Redesigning a minibinder against a Burkholderiaceae GTPase

The target was a GTPase, or possibly one domain of it, from a Burkholderiaceae bacterium.

Target sequence: MTLTTLVAGQDAQAREAAVAAAIASGGQAGETALIFEGSPAATTEFNPAVRVSRIAPGCPCCTGRLTMQVTLNRILRQPPARLYIGLANAAHLDAFRDFLTQPPYASLLAMTEDIRLPDSPLDY

Starting binder sequence: NKELERILEILEDILDEIVHEMQNSELSKEVIKILIEILRMIYRYLDENYDKFSKSERAFVNNMKEIAEELIKKLEKMQ

Structure prediction before any mutation:
Amino acid sequence: MTLTTLVAGQDAQAREAAVAAAIASGGQAGETALIFEGSPAATTEFNPAVRVSRIAPGCPCCTGRLTMQVTLNRILRQPPARLYIGLANAAHLDAFRDFLTQPPYASLLAMTEDIRLPDSPLDY
Amino acid sequence: NKELERILEILEDILDEIVHEMQNSELSKEVIKILIEILRMIYRYLDENYDKFSKSERAFVNNMKEIAEELIKKLEKMQ
Repeated sequence: MTLTTLVAGQDAQAREAAVAAAIASGGQAGETALIFEGSPAATTEFNPAVRVSRIAPGCPCCTGRLTMQVTLNRILRQPPARLYIGLANAAHLDAFRDFLTQPPYASLLAMTEDIRLPDSPLDY
Repeated sequence: NKELERILEILEDILDEIVHEMQNSELSKEVIKILIEILRMIYRYLDENYDKFSKSERAFVNNMKEIAEELIKKLEKMQ
């Protein structure tokens, strides 16, 4: 069973930073994999043991998840203990979670609470 | 069955290559036709051999058949 957290909001760099903070604070000892949709400018360094996949965002329509799906399937050949998925469009988060609760993923993934980054960071 | 598990890995790798090609390349009509034929062959193989896969493998087989169908639909619209 892979513990799976969806991450959405802000830009690709912010989502990567949020995942890095979650890994550091989580105390999880198991193998971790990451999938990030987004800008190629995102350059967060992760421990080399962490499997990181950075992919172009899917089509904005509900059928545009093919790159994400093939990447997820490749990772699940060797299931990690922990998986974080950064979504480029927060509007797709609920539909994607629903998709992951169906076969084959429903028996492989245990969904955790989402990380939802706020629309604007507070500078003060 | 180890042979069937390896065949699934190969077919998944082929689907991954096709998705990558569609997103990063300008495709000629000849290439689109070839990709559609490859996807139809993948779908047929998975469908004809469905009962040979384990119960857990069948869930992935169904997922891969759906991916192949979606890719065919997108490629047909590009012709």

Every structure and binding outcome here came from computation, not experiment.

The first round introduced A59P and F60L into helix 3 of the starting binder, the initial reference, and made it a far poorer predicted binder. A59 had rested against target P104, and F60 against target N73, P104 and L108. The variant could not be placed reliably. Proline disrupts helices and was a plausible culprit, but the replacements were not separated.

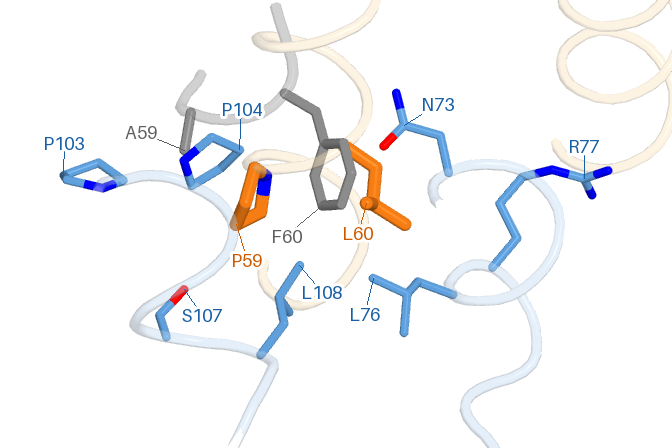
A59P and F60L near target N73, P104 and L108, with old side chains gray, new ones orange and target residues blue. Here and below, any dashes link polar atoms that lie close in one sampled model; the text counts only contacts that most of the models share.

Against the reference, F60Y lost on predicted affinity. Tyrosine kept the contact with target N73 but gave up P104 and L108, and binder E12 stopped packing against target R77. The added hydroxyl probably suited this largely nonpolar patch poorly.

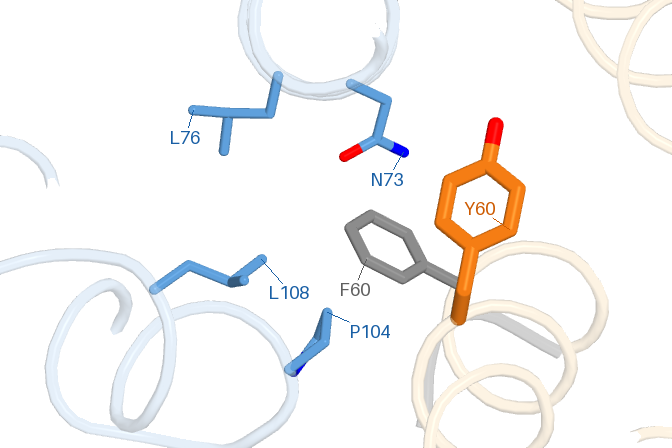
F60Y beside target N73, L76, P104 and L108.

With D16L, in helix 1, the binder was predicted to stick more tightly. Aspartate had touched target V70 and formed a salt bridge with target R74. Leucine surrendered the bridge but lay against both V70 and T67, while nearby contacts rearranged. Covering those methyl-bearing side chains was apparently worth more than the charge pair. This variant became the reference.

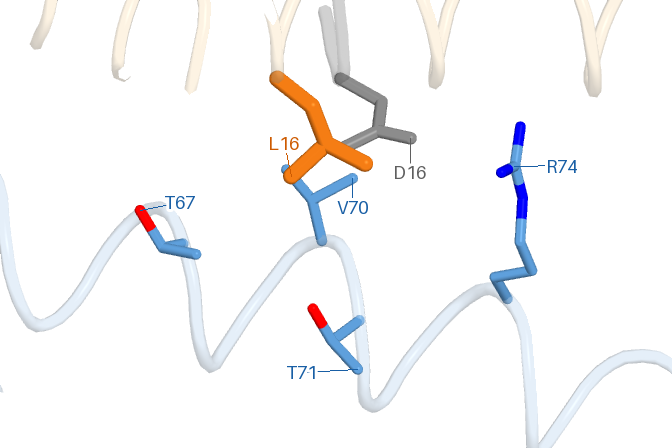
D16L beside target T67, V70, T71 and R74.

K74M, in helix 3, was a gain for predicted binding. The binder's lysine had touched target C62 and T63 and hydrogen-bonded to the C62 backbone. Methionine lost that bond but kept both contacts and added target L66. A flexible, uncharged chain probably made a better neighbor for that leucine. K74M was carried forward.

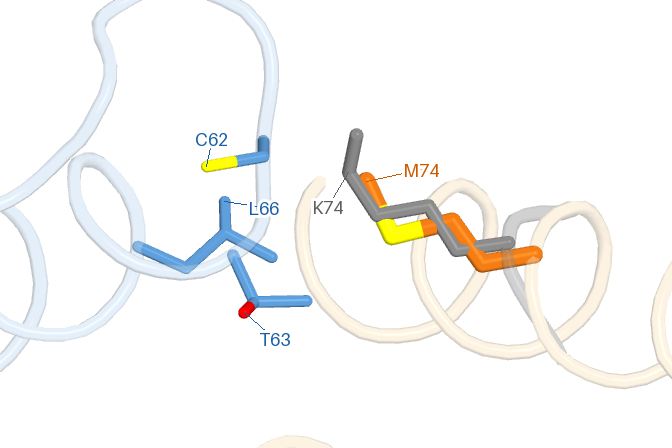
K74M beside target C62, T63 and L66.

For L8Y with I67T, predicted affinity showed a steep decline from the reference. Binder L8 had leaned on target R77, and I67 on target L66 and Q69. No trustworthy complex emerged. Either the bulkier ring at 8 or the more polar threonine at 67 could have spoiled the packing.

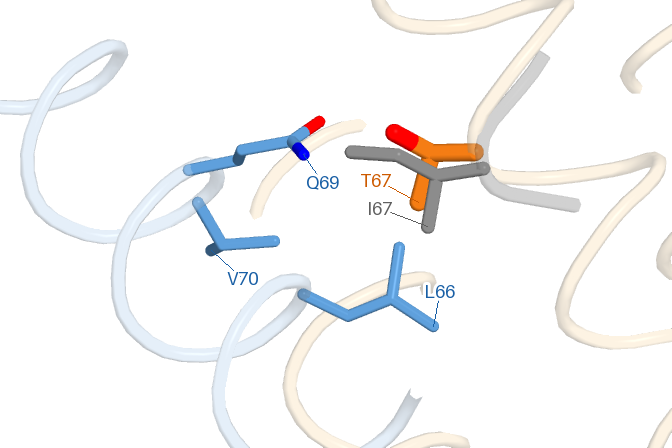
I67T beside target L66, Q69 and V70.

When E12Y and L16F were introduced, the predicted verdict was severe impairment. Binder E12 had formed salt bridges with target R74 and R77. Tyrosine touched both arginines and hydrogen-bonded to target N73, but could not pair with their charges. Phenylalanine at 16 kept target V70 and exchanged T67 for R74. The lost bridges may have mattered, though neither replacement was tested alone.

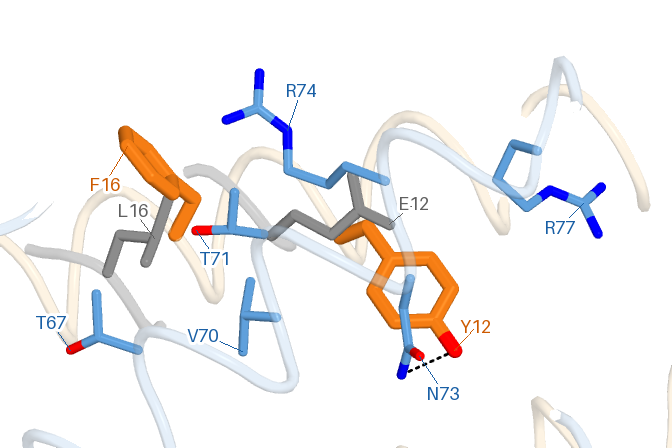
E12Y and L16F near target T67, V70, N73, R74 and R77.

Relative to the reference, E12D with D13E gave a much weaker predicted binder. The shorter aspartate at 12 still paired with target R77 but lost the R74 bridge and the V70 contact. The longer glutamate at 13 only grazed target R74, with which D13 had formed a salt bridge. Net charge was unchanged, suggesting that the placement of the acids mattered.

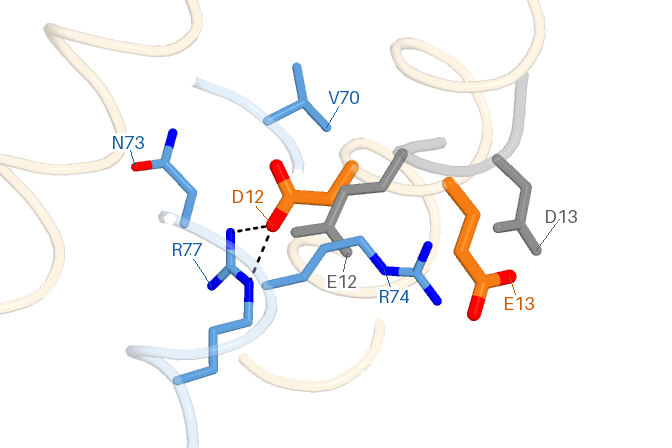
E12D and D13E near target V70, N73, R74 and R77.

The variant with E12W and Q23W lost heavily on predicted affinity. It had no dependable bound arrangement. Tryptophan removed the acid that had paired with target R74 and R77, and added bulk where binder Q23 had merely brushed target T63 and G64. Either change could have been responsible.

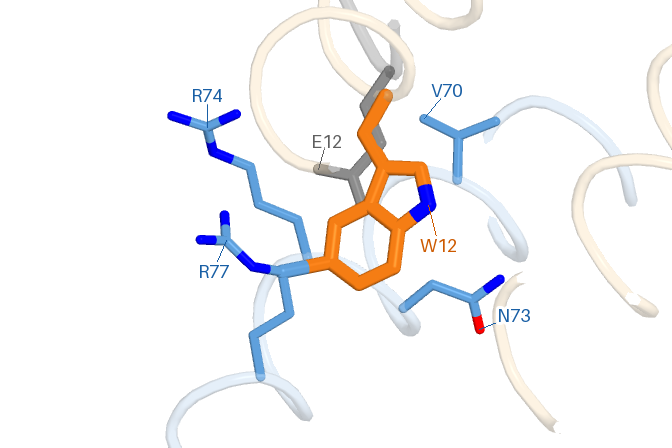
E12W beside target V70, N73, R74 and R77.

Put simply, F60W made the binder stick less tightly in the model. Tryptophan touched the same target residues as the reference's phenylalanine: N73, L76, R77, P104 and L108. Binder A59 lost target P104, while binder E70 gained a salt bridge with target R65. These contacts did not clearly explain the decline, although the larger ring may have fitted awkwardly.

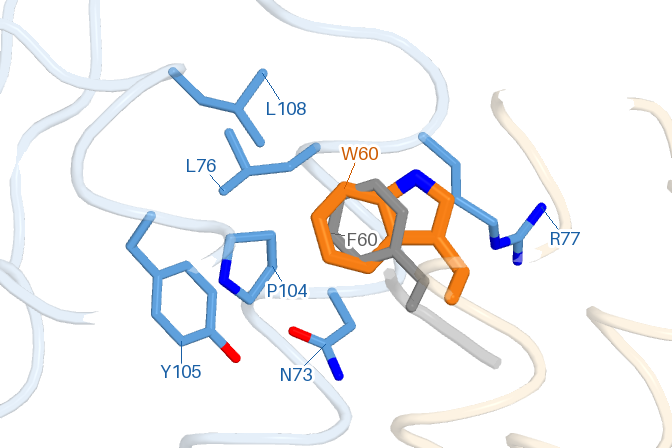
F60W beside target N73, L76, R77, P104 and L108.

F60L with I67V was a gain for computed binding. Leucine kept target N73, L76, R77 and L108, releasing only P104, and valine retained isoleucine's contacts with target L66 and Q69. Binder N63 now packed against target Q69 and P104, and binder E5 formed a salt bridge with target R77. The smaller nonpolar side chains may have let helix 3 settle better, though the credit belonged to the pair. Both entered the reference. Since leucine was tolerated here, proline looked the likelier problem in the first round.

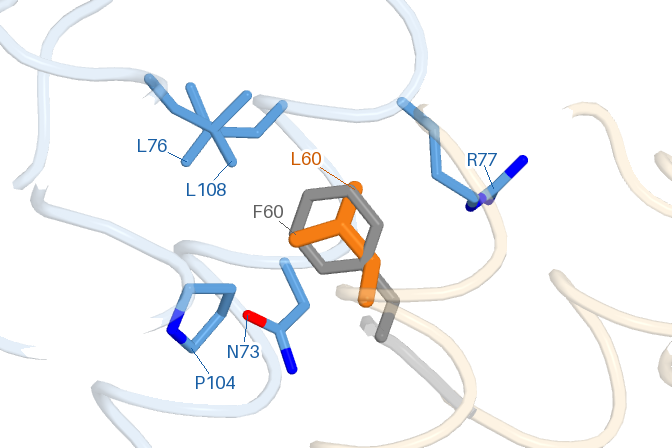
F60L beside target N73, L76, R77, P104 and L108.

For L16A with E70P, expected affinity fell far below the reference. The model found no convincing pose. Alanine removed most of the side chain that had covered target T67 and V70. Binder E70 had only skimmed target C62, R65 and L66, but a proline there could have distorted helix 3.

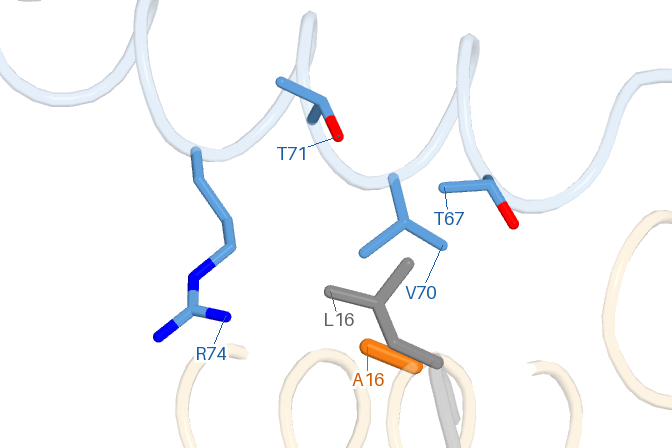
L16A beside target T67, V70, T71 and R74.

With L60T, the computed verdict was a large impairment. Leucine had packed against target N73, L76, R77 and L108, whereas threonine made only a hydrogen bond to N73. Binder N63 also lost its own bond to that residue. Threonine was probably too short and polar to fill the patch.

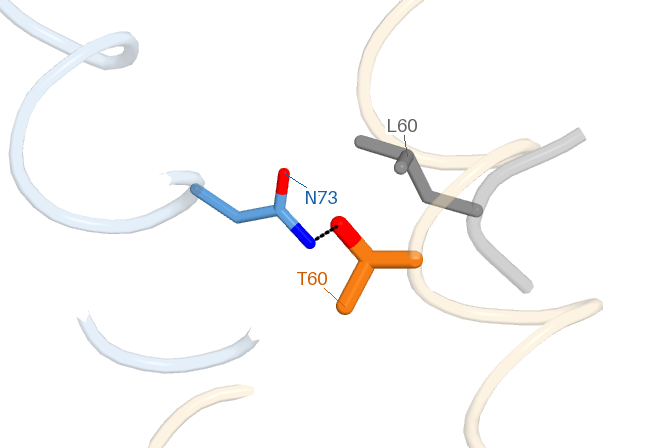
L60T beside target N73, with the old binder overlaid on the new pose.

Relative to the reference, L16D with V19A yielded a far poorer predicted binder. No reliable complex was obtained. Aspartate reversed the earlier leucine replacement facing target T67 and V70, and alanine shortened a valine that had lightly touched target T63, L66 and T67. The starting design had docked with aspartate at 16, so that residue alone might not account for so large a drop.

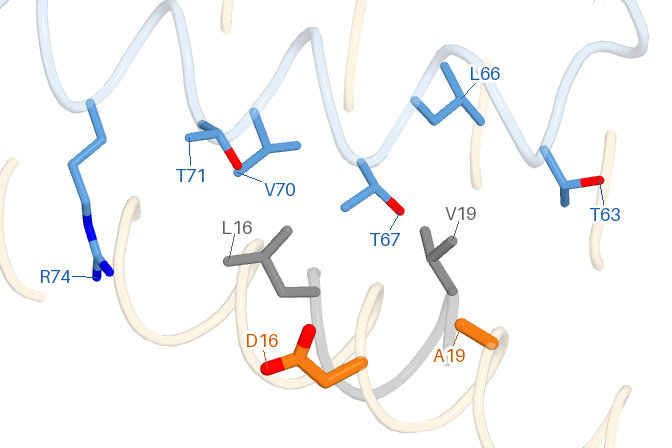
L16D and V19A near target T63, L66, T67, V70 and R74, overlaid on the earlier design's pose.

Against the reference, the variant with N63S and M64D won on predicted affinity. Serine preserved asparagine's hydrogen bonds to target Q69, N73 and Y105, while shedding its packing against Q69 and P104. Methionine at 64 had hardly reached target N73, but aspartate hydrogen-bonded to it and formed a salt bridge with target R77. Binder V67 also gained target V70, while L60 let go of target L108. The new polar contacts offered a plausible explanation, though neither replacement was isolated. Both were kept.

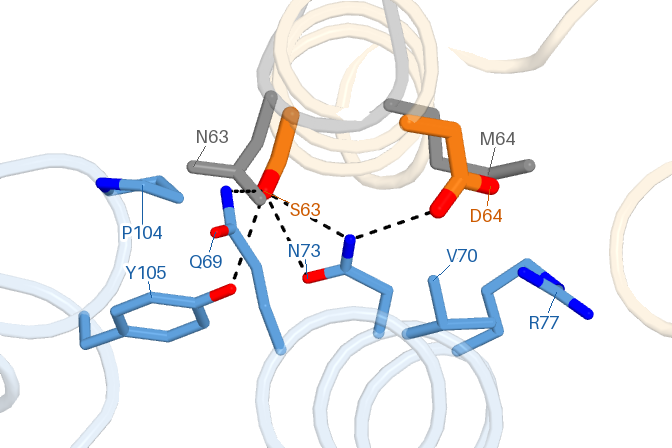
N63S and M64D near target Q69, N73, R77 and Y105.

With E5D, the binder was predicted to stick about as well as before. Glutamate had formed a salt bridge with target R77, whereas the shorter aspartate made no lasting contact. That bridge seemed dispensable, perhaps because binder E12 and D64 also served the same arginine. The reference kept E5.

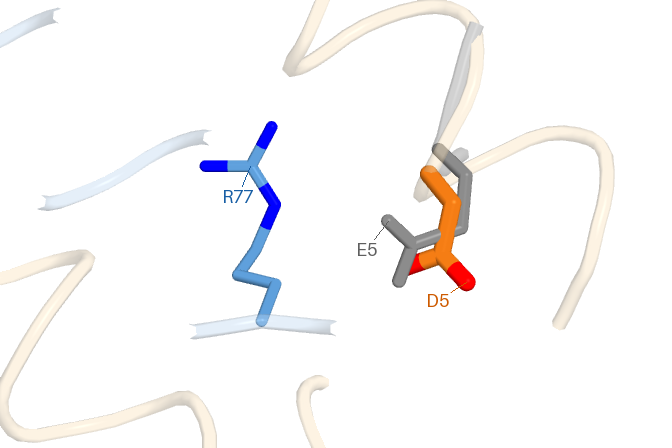
E5D beside target R77.

E12Q with M22I was roughly neutral for predicted binding. Glutamine lost the salt bridges with target R74 and R77, but still packed against V70 and R74 and hydrogen-bonded to R74. Isoleucine at 22 lost methionine's faint contact with target T63. In this background, glutamate's length and polarity appeared to matter more than its charge, so lost charge alone might not explain the earlier declines. Neither replacement was adopted.

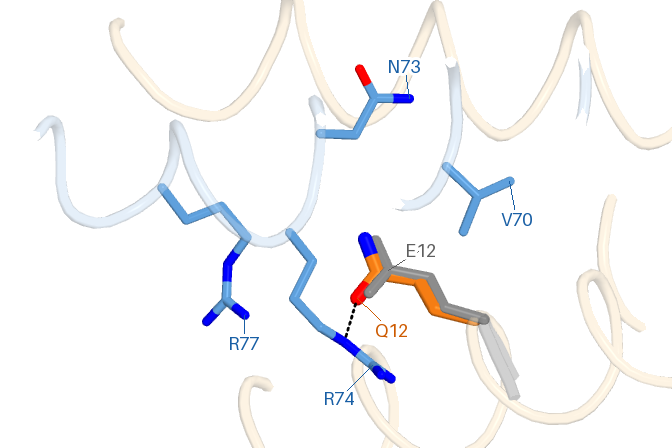
E12Q beside target V70, N73, R74 and R77.

For E9D with M22I, predicted affinity showed no real departure from the reference. Aspartate kept the backbone hydrogen bond with target R74 and added salt bridges with R74 and R77, while isoleucine, like methionine, only grazed target T63. The extra bridges brought no evident benefit, possibly because those arginines already had partners. The reference stood.

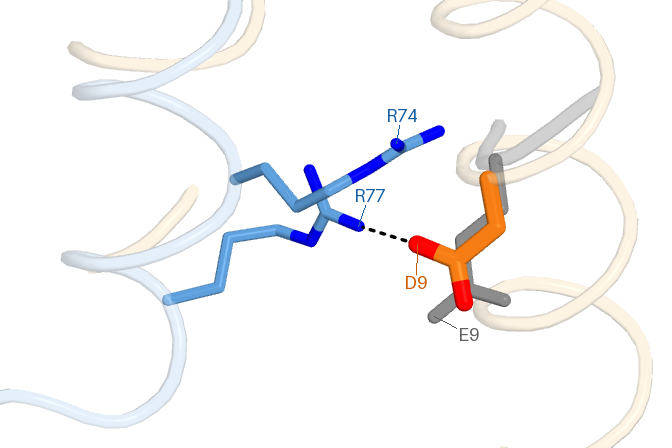
E9D beside target R74 and R77.

The best design overall carried D16L, F60L, N63S, M64D, V67 in place of I67, and K74M. It was predicted to bind far better than the starting binder, with a confidently modelled interface.

Final binder sequence: NKELERILEILEDILLEIVHEMQNSELSKEVIKILIEILRMIYRYLDENYDKFSKSERALVNSDKEVAEELIKMLEKMQ

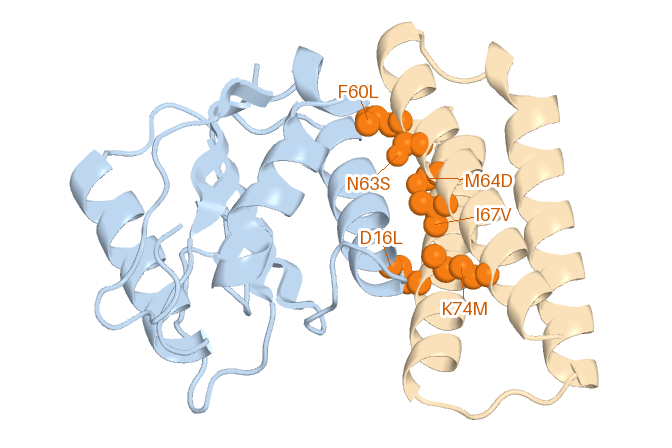
The final complex, with the target pale blue, the binder pale orange and the side chains that differ from the start as orange spheres.

For this target, the predictions favored moderately sized nonpolar side chains on binder helices 1 and 3: leucine at 16 over target T67 and V70, leucine at 60 against target N73, L76 and R77, and V67, L71 and M74 around target L66. They also favored polar partners alongside this packing, with binder S63 bonding to target Q69, N73 and Y105, and binder D64 to target N73 and R77. Binder E12 and D13 faced the target's arginines, and position 12 seemed to need glutamate's reach, since glutamine was tolerated.

The predictions disfavored tyrosine, tryptophan and threonine at binder position 60. In paired replacements, they also went against aromatic rings or aspartate at 12, abandoning leucine at 16, threonine at 67 and prolines in helix 3. Extra salt bridges from binder positions 5 and 9 appeared to add little.